Engineer: The target is Holliday junction branch migration complex subunit RuvA, from the Parcubacteria group.

Target sequence: MISTLEGKITLKSEKYVIIETGGVGFRVNLSEKTLSKIPRIGESVKLFTYLSVKETGWDLFGFLTFDELEMFELLITIPGIGPKTAANILSYASVEDLQEAIVLGDETILSRVSGIGKKVAQKIVIELRSKVKKLAKGSGDKFKVADEIEIIDALVALGYKVYEAREALKQLPSDVKGIENRVRETLKRLGKK

Starting minibinder: GLGVKIKKYPDYWKVLFAPEGKPTEETALQVEINLNAVDDPEKTFQRVYDLMQEAYDEWKAEQ

Predicted starting complex, target first:
Amino acid sequence: MISTLEGKITLKSEKYVIIETGGVGFRVNLSEKTLSKIPRIGESVKLFTYLSVKETGWDLFGFLTFDELEMFELLITIPGIGPKTAANILSYASVEDLQEAIVLGDETILSRVSGIGKKVAQKIVIELRSKVKKLAKGSGDKFKVADEIEIIDALVALGYKVYEAREALKQLPSDVKGIENRVRETLKRLGKK
Amino acid sequence: GLGVKIKKYPDYWKVLFAPEGKPTEETALQVEINLNAVDDPEKTFQRVYDLMQEAYDEWKAEQ
């Protein structure tokens, strides 16, 4: 597969750009959000790319960051989620917001995307949580998100619903630090009424 | 098989790739070979074709 493409922008349209490298121009589909962020015609850009091959046609999709490409690739692994739907999701929400929502079990941001119902949003969260959780643990400065995952997982293992655990954790004072302390304090709040 | 169509213009070749049958502008991956930027446009085409053929073969193996 074509994974990266670096070259000069020779044409911009409403839905794509042409990137020329080594004398070869590639037509790359971009979201409106990405089109507003790329440089002007004549300037260079590096895109992370995904080549979609289907009986109905071939399309090359582009992203400004590797994190966007990774999230796009995860989304299209879900039955019923195609490249256009995955691109729409990434247009409505940042990778960071999507990762956080998936990790916490909160499908709300996904259900706001046109064409995604509540069942599909829940499926995305369920199927991607472990994969996104692994990525979040690998990010050094994202340890607060990883800590919340462990706390919520511990509370769910004790029989609480994800929504209950998350809402109780949100109400915790910011001066309560450490996974064990935060679990203990959250349990106190869930146990009181 | 991999469908290919070449449109030759004075300054560039427009190459269309499609998974089956005759490519159209709606269904094809579009690639342009800039004749003013390459020494050997036929060699350049062959390299692009080999890349697309590899992608096609991978897709067919997964079907």

Analyst: All structures here are generated by a model, and the effects on binding are predicted from those interfaces, not measured.

Engineer: What does the binder mutation T27D do?

Analyst: It is predicted to leave the complex about as stable as before. This loop residue makes a backbone hydrogen bond with target W58, which aspartate supplies just as threonine does. The starting design remains the incumbent.

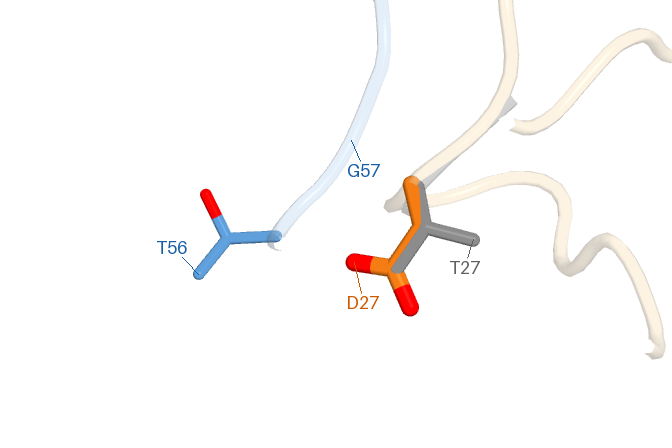
T27D near target T56 and G57, with the old side chain in gray, the new one in orange and target residues in blue. Throughout, dashed lines are the polar contacts of just the one model drawn; the description keeps to bonds found in a majority of the models.

Engineer: And E32I, in the binder's third strand?

Analyst: Predicted stability hardly moves. Isoleucine preserves the backbone hydrogen bond to target G25 and adds packing against that glycine, apparently too little to matter. The incumbent stays.

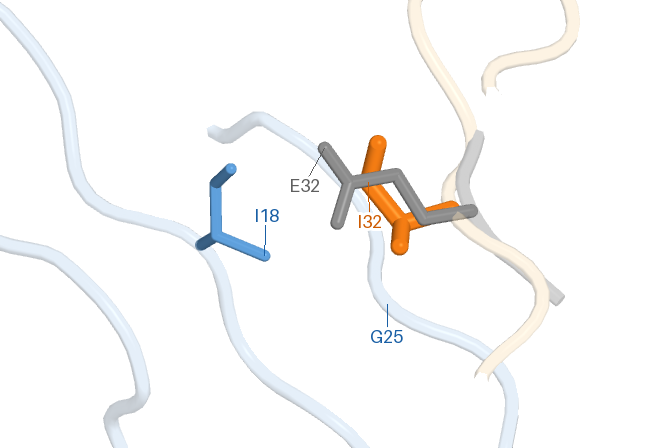
E32I with target I18 and G25.

Engineer: What about its neighbor, V31I?

Analyst: This variant is also predicted to be neutral, so valine stays. It rests against target F26, and the longer isoleucine reaches target V24 as well. Either branched hydrophobic side chain seems to suit this nonpolar patch.

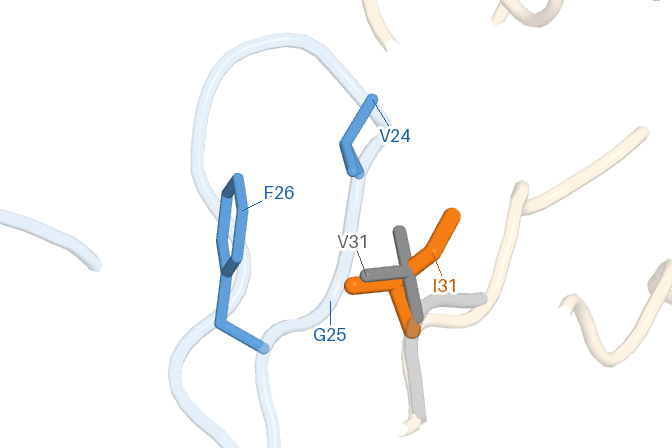
V31I beside target V24, G25 and F26.

Engineer: How does L29P fare, in the same strand?

Analyst: It is predicted to destabilize the complex and is dropped. Leucine packs against target L51 and W58, whereas proline only grazes target R27. Binder Q30 picks up contacts with target W58, but binder T27 loses its hydrogen bond there, and binder W59 loses contact with target K54. Proline has no backbone NH and fits strands poorly, so it probably distorts this edge besides removing hydrophobic packing.

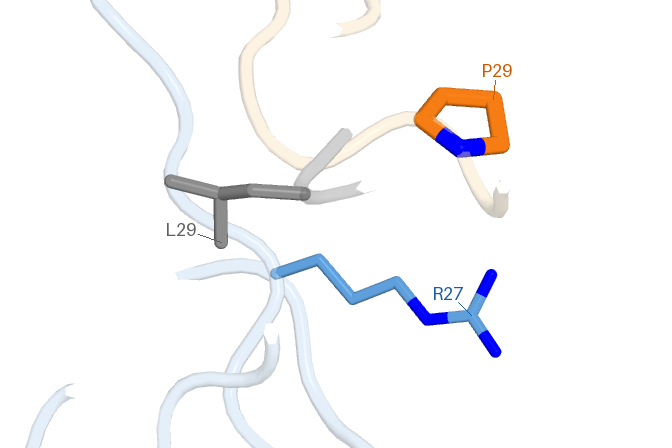
L29P near target R27, with the old binder overlaid on the new pose.

Engineer: What happens with N34H, farther along that strand?

Analyst: The prediction is a less stable complex, so asparagine stays. It hydrogen-bonds to target E20 and packs against both E20 and G23. Histidine retains the E20 packing and the backbone bond to G23, but loses the E20 hydrogen bond and the G23 packing, while binder E54 gains contact with target M1. The small amide likely places its donor better than the ring can.

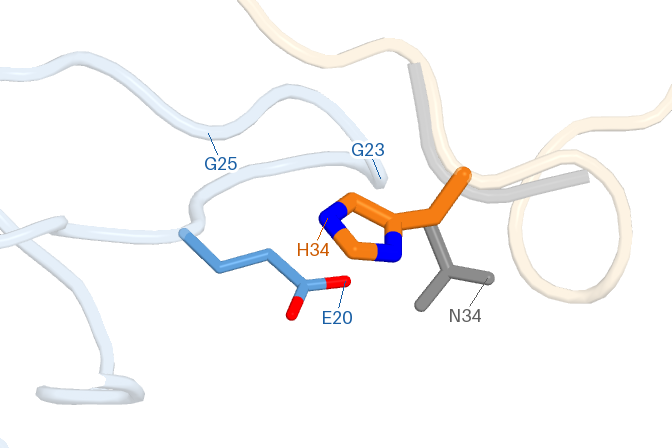
N34H with target E20, G23 and G25.

Engineer: What does E32F do?

Analyst: It is predicted to stabilize the complex, and this variant becomes the incumbent. The backbone bond to target G25 persists, and the ring now packs on target G25 and I18. Glycine leaves room for a flat ring to lie across the strand. Reaching the hydrophobic I18, which neither glutamate nor isoleucine does, plausibly explains the gain.

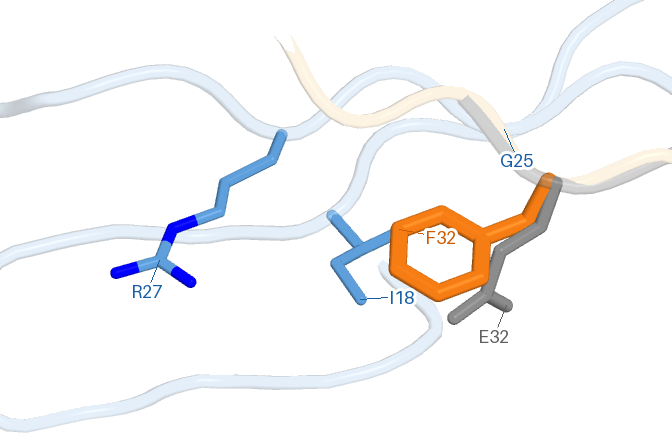
E32F with target I18, G25 and R27.

Engineer: With F32 in place, what about V48L in the binder's helix?

Analyst: Stability is predicted to stay much the same. Valine contacts target V24, and leucine extends to target F26 too. As with V31I, added bulk on this patch brings no clear benefit, and the incumbent holds.

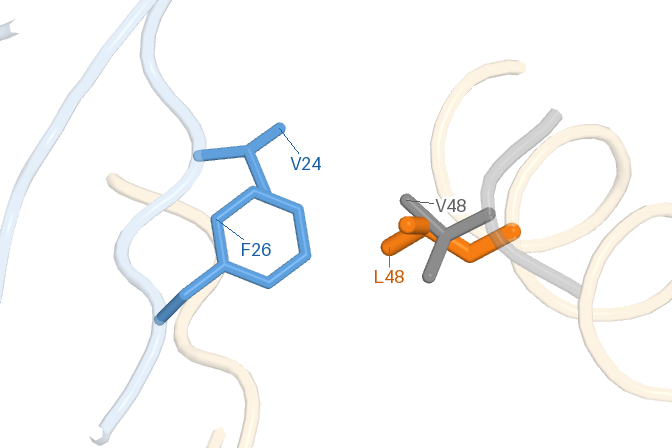
V48L beside target V24 and F26.

Engineer: And L2M, in the binder's N-terminal loop?

Analyst: No appreciable change is predicted. Both hydrophobic side chains lie against target W58, so methionine does the same job and leucine is kept.

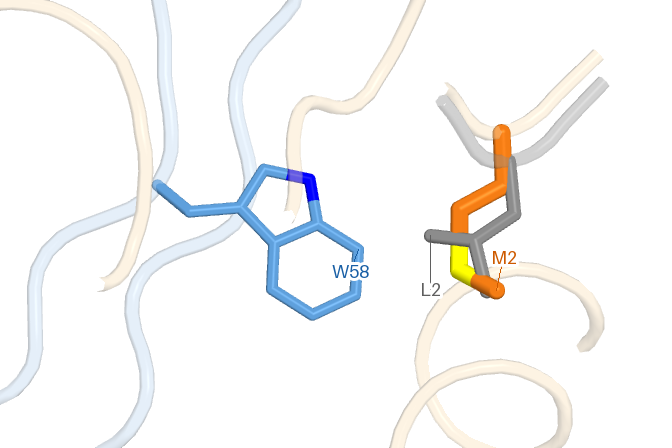
L2M next to target W58.

Engineer: How does P19Y, in another binder loop, turn out?

Analyst: Its predicted stability is about level with the incumbent's, so it is not adopted. Proline packs against target E55, G57 and W58, while tyrosine touches only E55. Binder L29 also trades target L60 for L51. The contacts don't explain why the lost packing costs so little.

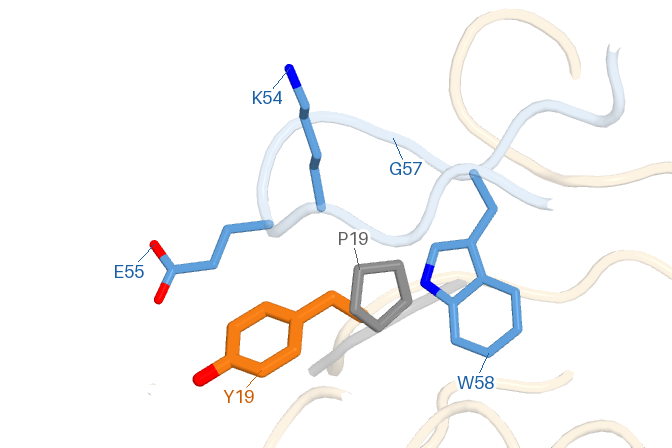
P19Y with target K54, E55, G57 and W58.

Engineer: And P19W?

Analyst: That mutation is predicted to destabilize the complex severely, and proline stays. The new tryptophan packs on target V53, E55 and W58, but proline's contact with G57 is gone, and binder W59 loses its packing on target K54 and E55. The fused rings may crowd W59 in a way that tyrosine's single ring avoids.

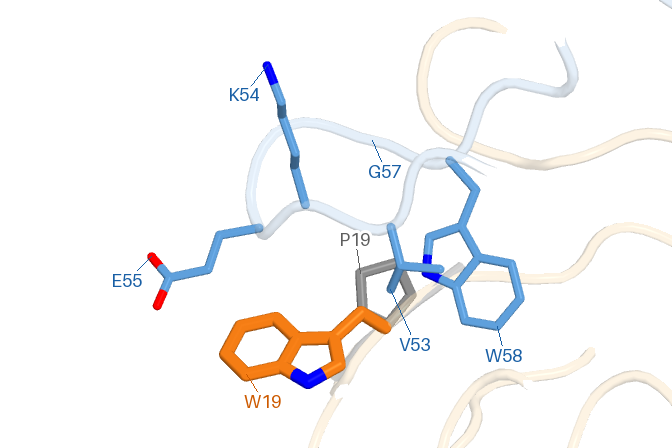
P19W with target V53, K54, E55, G57 and W58.

Engineer: What does tryptophan do back in the strand, as F32W?

Analyst: It is predicted to destabilize the complex, so F32 remains. Tryptophan keeps phenylalanine's contacts with target I18 and G25 and adds target R27, while binder L51 gains target M1. Those additions don't account for the outcome, though the larger ring may fit this surface less comfortably.

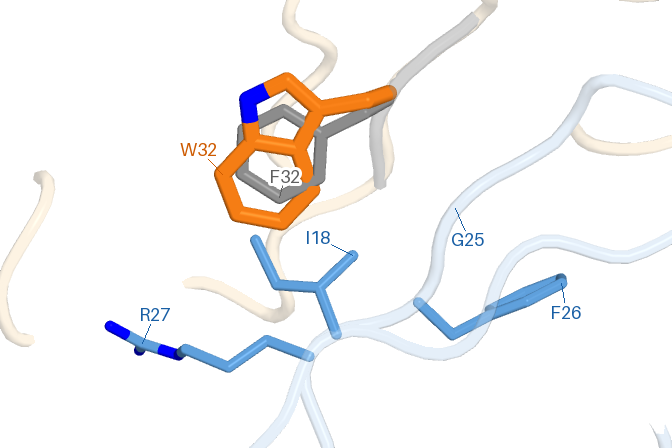
F32W with target I18, G25, F26 and R27.

Engineer: What does T27D do now that the incumbent carries F32?

Analyst: Once again the predicted effect is neutral. The backbone bond to target W58 survives and the carboxylate finds no new partner, so threonine is retained.

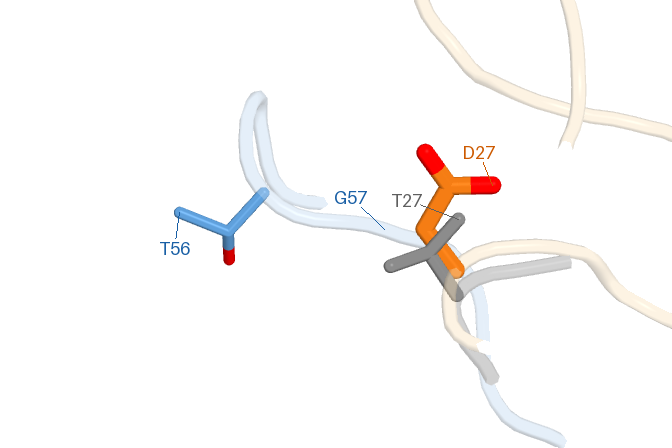
T27D near target T56 and G57.

Engineer: What about W59R, toward the end of the binder's helix?

Analyst: Arginine is predicted to destabilize the complex and is not carried forward. Tryptophan hydrogen-bonds to the backbone of target V53 and packs along V53, K54 and E55. Arginine still touches V53, but otherwise turns to target Y50, packing on it and hydrogen-bonding to it and to the target L51 backbone. Binder E58 also meets target M1. These gains apparently cannot replace a rigid ring that offers both a broad surface and a well-placed donor.

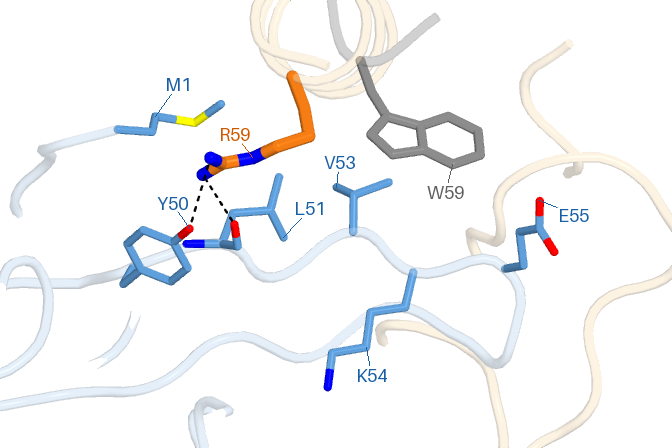
W59R with target M1, Y50, L51, V53, K54 and E55.

Engineer: How does P19N compare?

Analyst: This mutation is predicted to stabilize the complex, giving a new incumbent with both N19 and F32. Asparagine gives up proline's packing on target E55 and G57 but stays against target W58, and it hydrogen-bonds to W58 and to the backbone of target K54. Binder A55 gains packing on W58 too. A compact amide seems to satisfy polar groups here without crowding its neighbors.

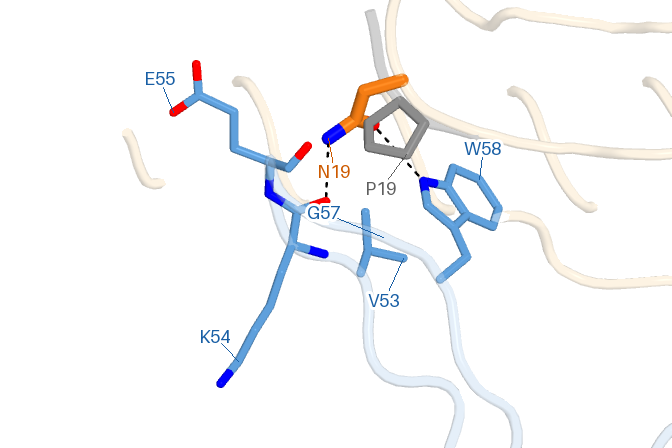
P19N with target V53, K54, E55, G57 and W58.

Engineer: On that incumbent, what does V48M do?

Analyst: The complex is predicted to be about equally stable, so valine remains. Like leucine, methionine keeps target V24 and adds target F26. Meanwhile, binder N19 loses its hydrogen bond to the target K54 backbone.

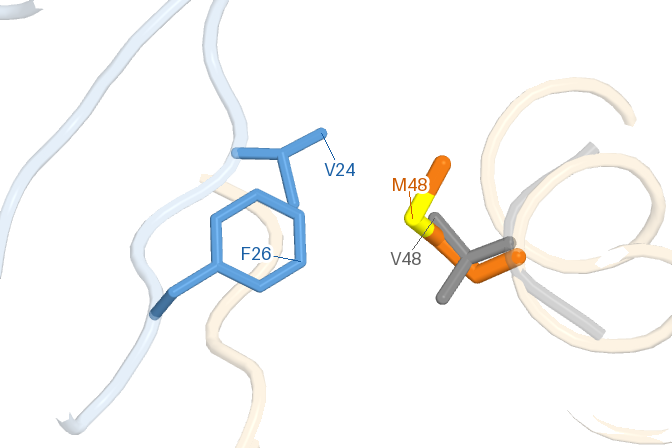
V48M beside target V24 and F26.

Engineer: And Q30M, in the third strand?

Analyst: It makes little predicted difference and is set aside. Methionine keeps glutamine's backbone bond and packing with target R27, and the backbones of binder E25 and A28 gain hydrogen bonds to that arginine. The bond from binder N19 to target K54 disappears again. Either the changes offset each other, or that bond is a minor part of what asparagine offers.

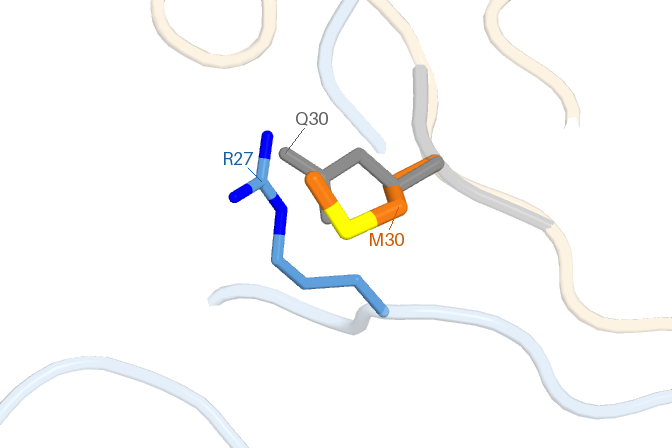
Q30M next to target R27.

Engineer: What comes of Y56N, in the helix?

Analyst: Predicted stability is essentially unchanged, and the incumbent stands. Asparagine still packs against target W58, which suggests that this contact doesn't require tyrosine's ring.

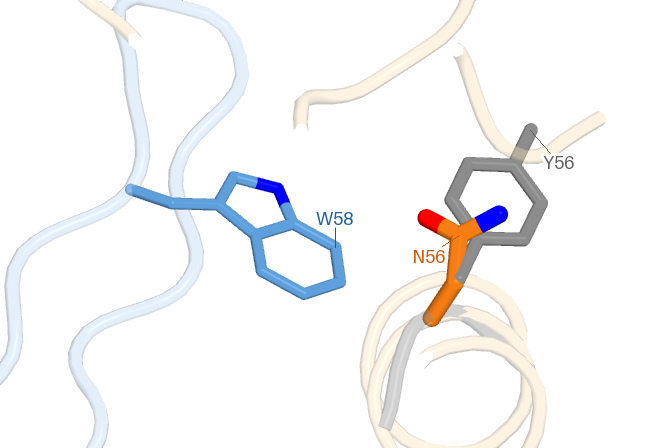
Y56N next to target W58.

Engineer: How about T27S?

Analyst: Serine is predicted neither to stabilize nor to destabilize the complex, so threonine stays. The backbone bond to target W58 persists, as it does with aspartate, consistent with a position that works through its main chain.

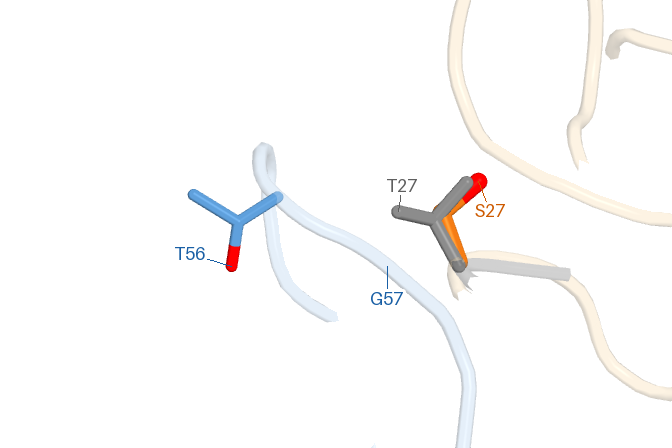
T27S near target T56 and G57.

Engineer: Which design comes out best overall?

Analyst: The one carrying E32F and P19N. Its complex is predicted to be far more stable than the starting one, and its interface is modelled with confidence.

Final minibinder: GLGVKIKKYPDYWKVLFANEGKPTEETALQVFINLNAVDDPEKTFQRVYDLMQEAYDEWKAEQ

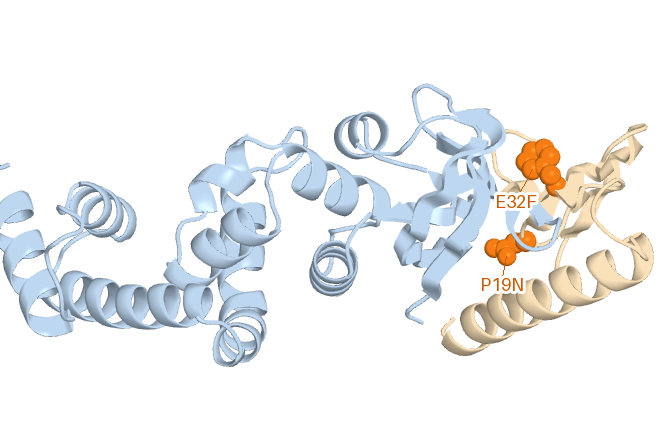
The whole final complex, with the target in pale blue, the binder in pale orange and the side chains that differ from the start as orange spheres.

Engineer: So what does this target want from a binder?

Analyst: The predictions favor a binder strand that pairs with the target's backbone, with binder positions 30, 32 and 34 bonding to target R27, G25 and G23. Along it, they favor phenylalanine at 32 to cover target G25 and I18, and asparagine at 34 to bond with target E20. Binder 31 and 48 meet target F26 and V24, where valine serves as well as the larger hydrophobic residues tried.

The other focus is target W58, surrounded by binder L2, F17, N19, L29, M52, A55 and Y56, and held by the backbone of T27. Here the predictions favor leucine at 29 and a small hydrogen-bonding amide at 19, with tryptophan at 59 lying against the nearby target V53 and E55. Binder positions 2, 27, 30 and 56 tolerate the substitutions tried.

They disfavor proline at 29, histidine at 34, arginine at 59, and tryptophan at 32 or especially 19. Extra contacts alone often bring no predicted gain, so the side chain's size and hydrogen-bonding groups should match the patch it faces.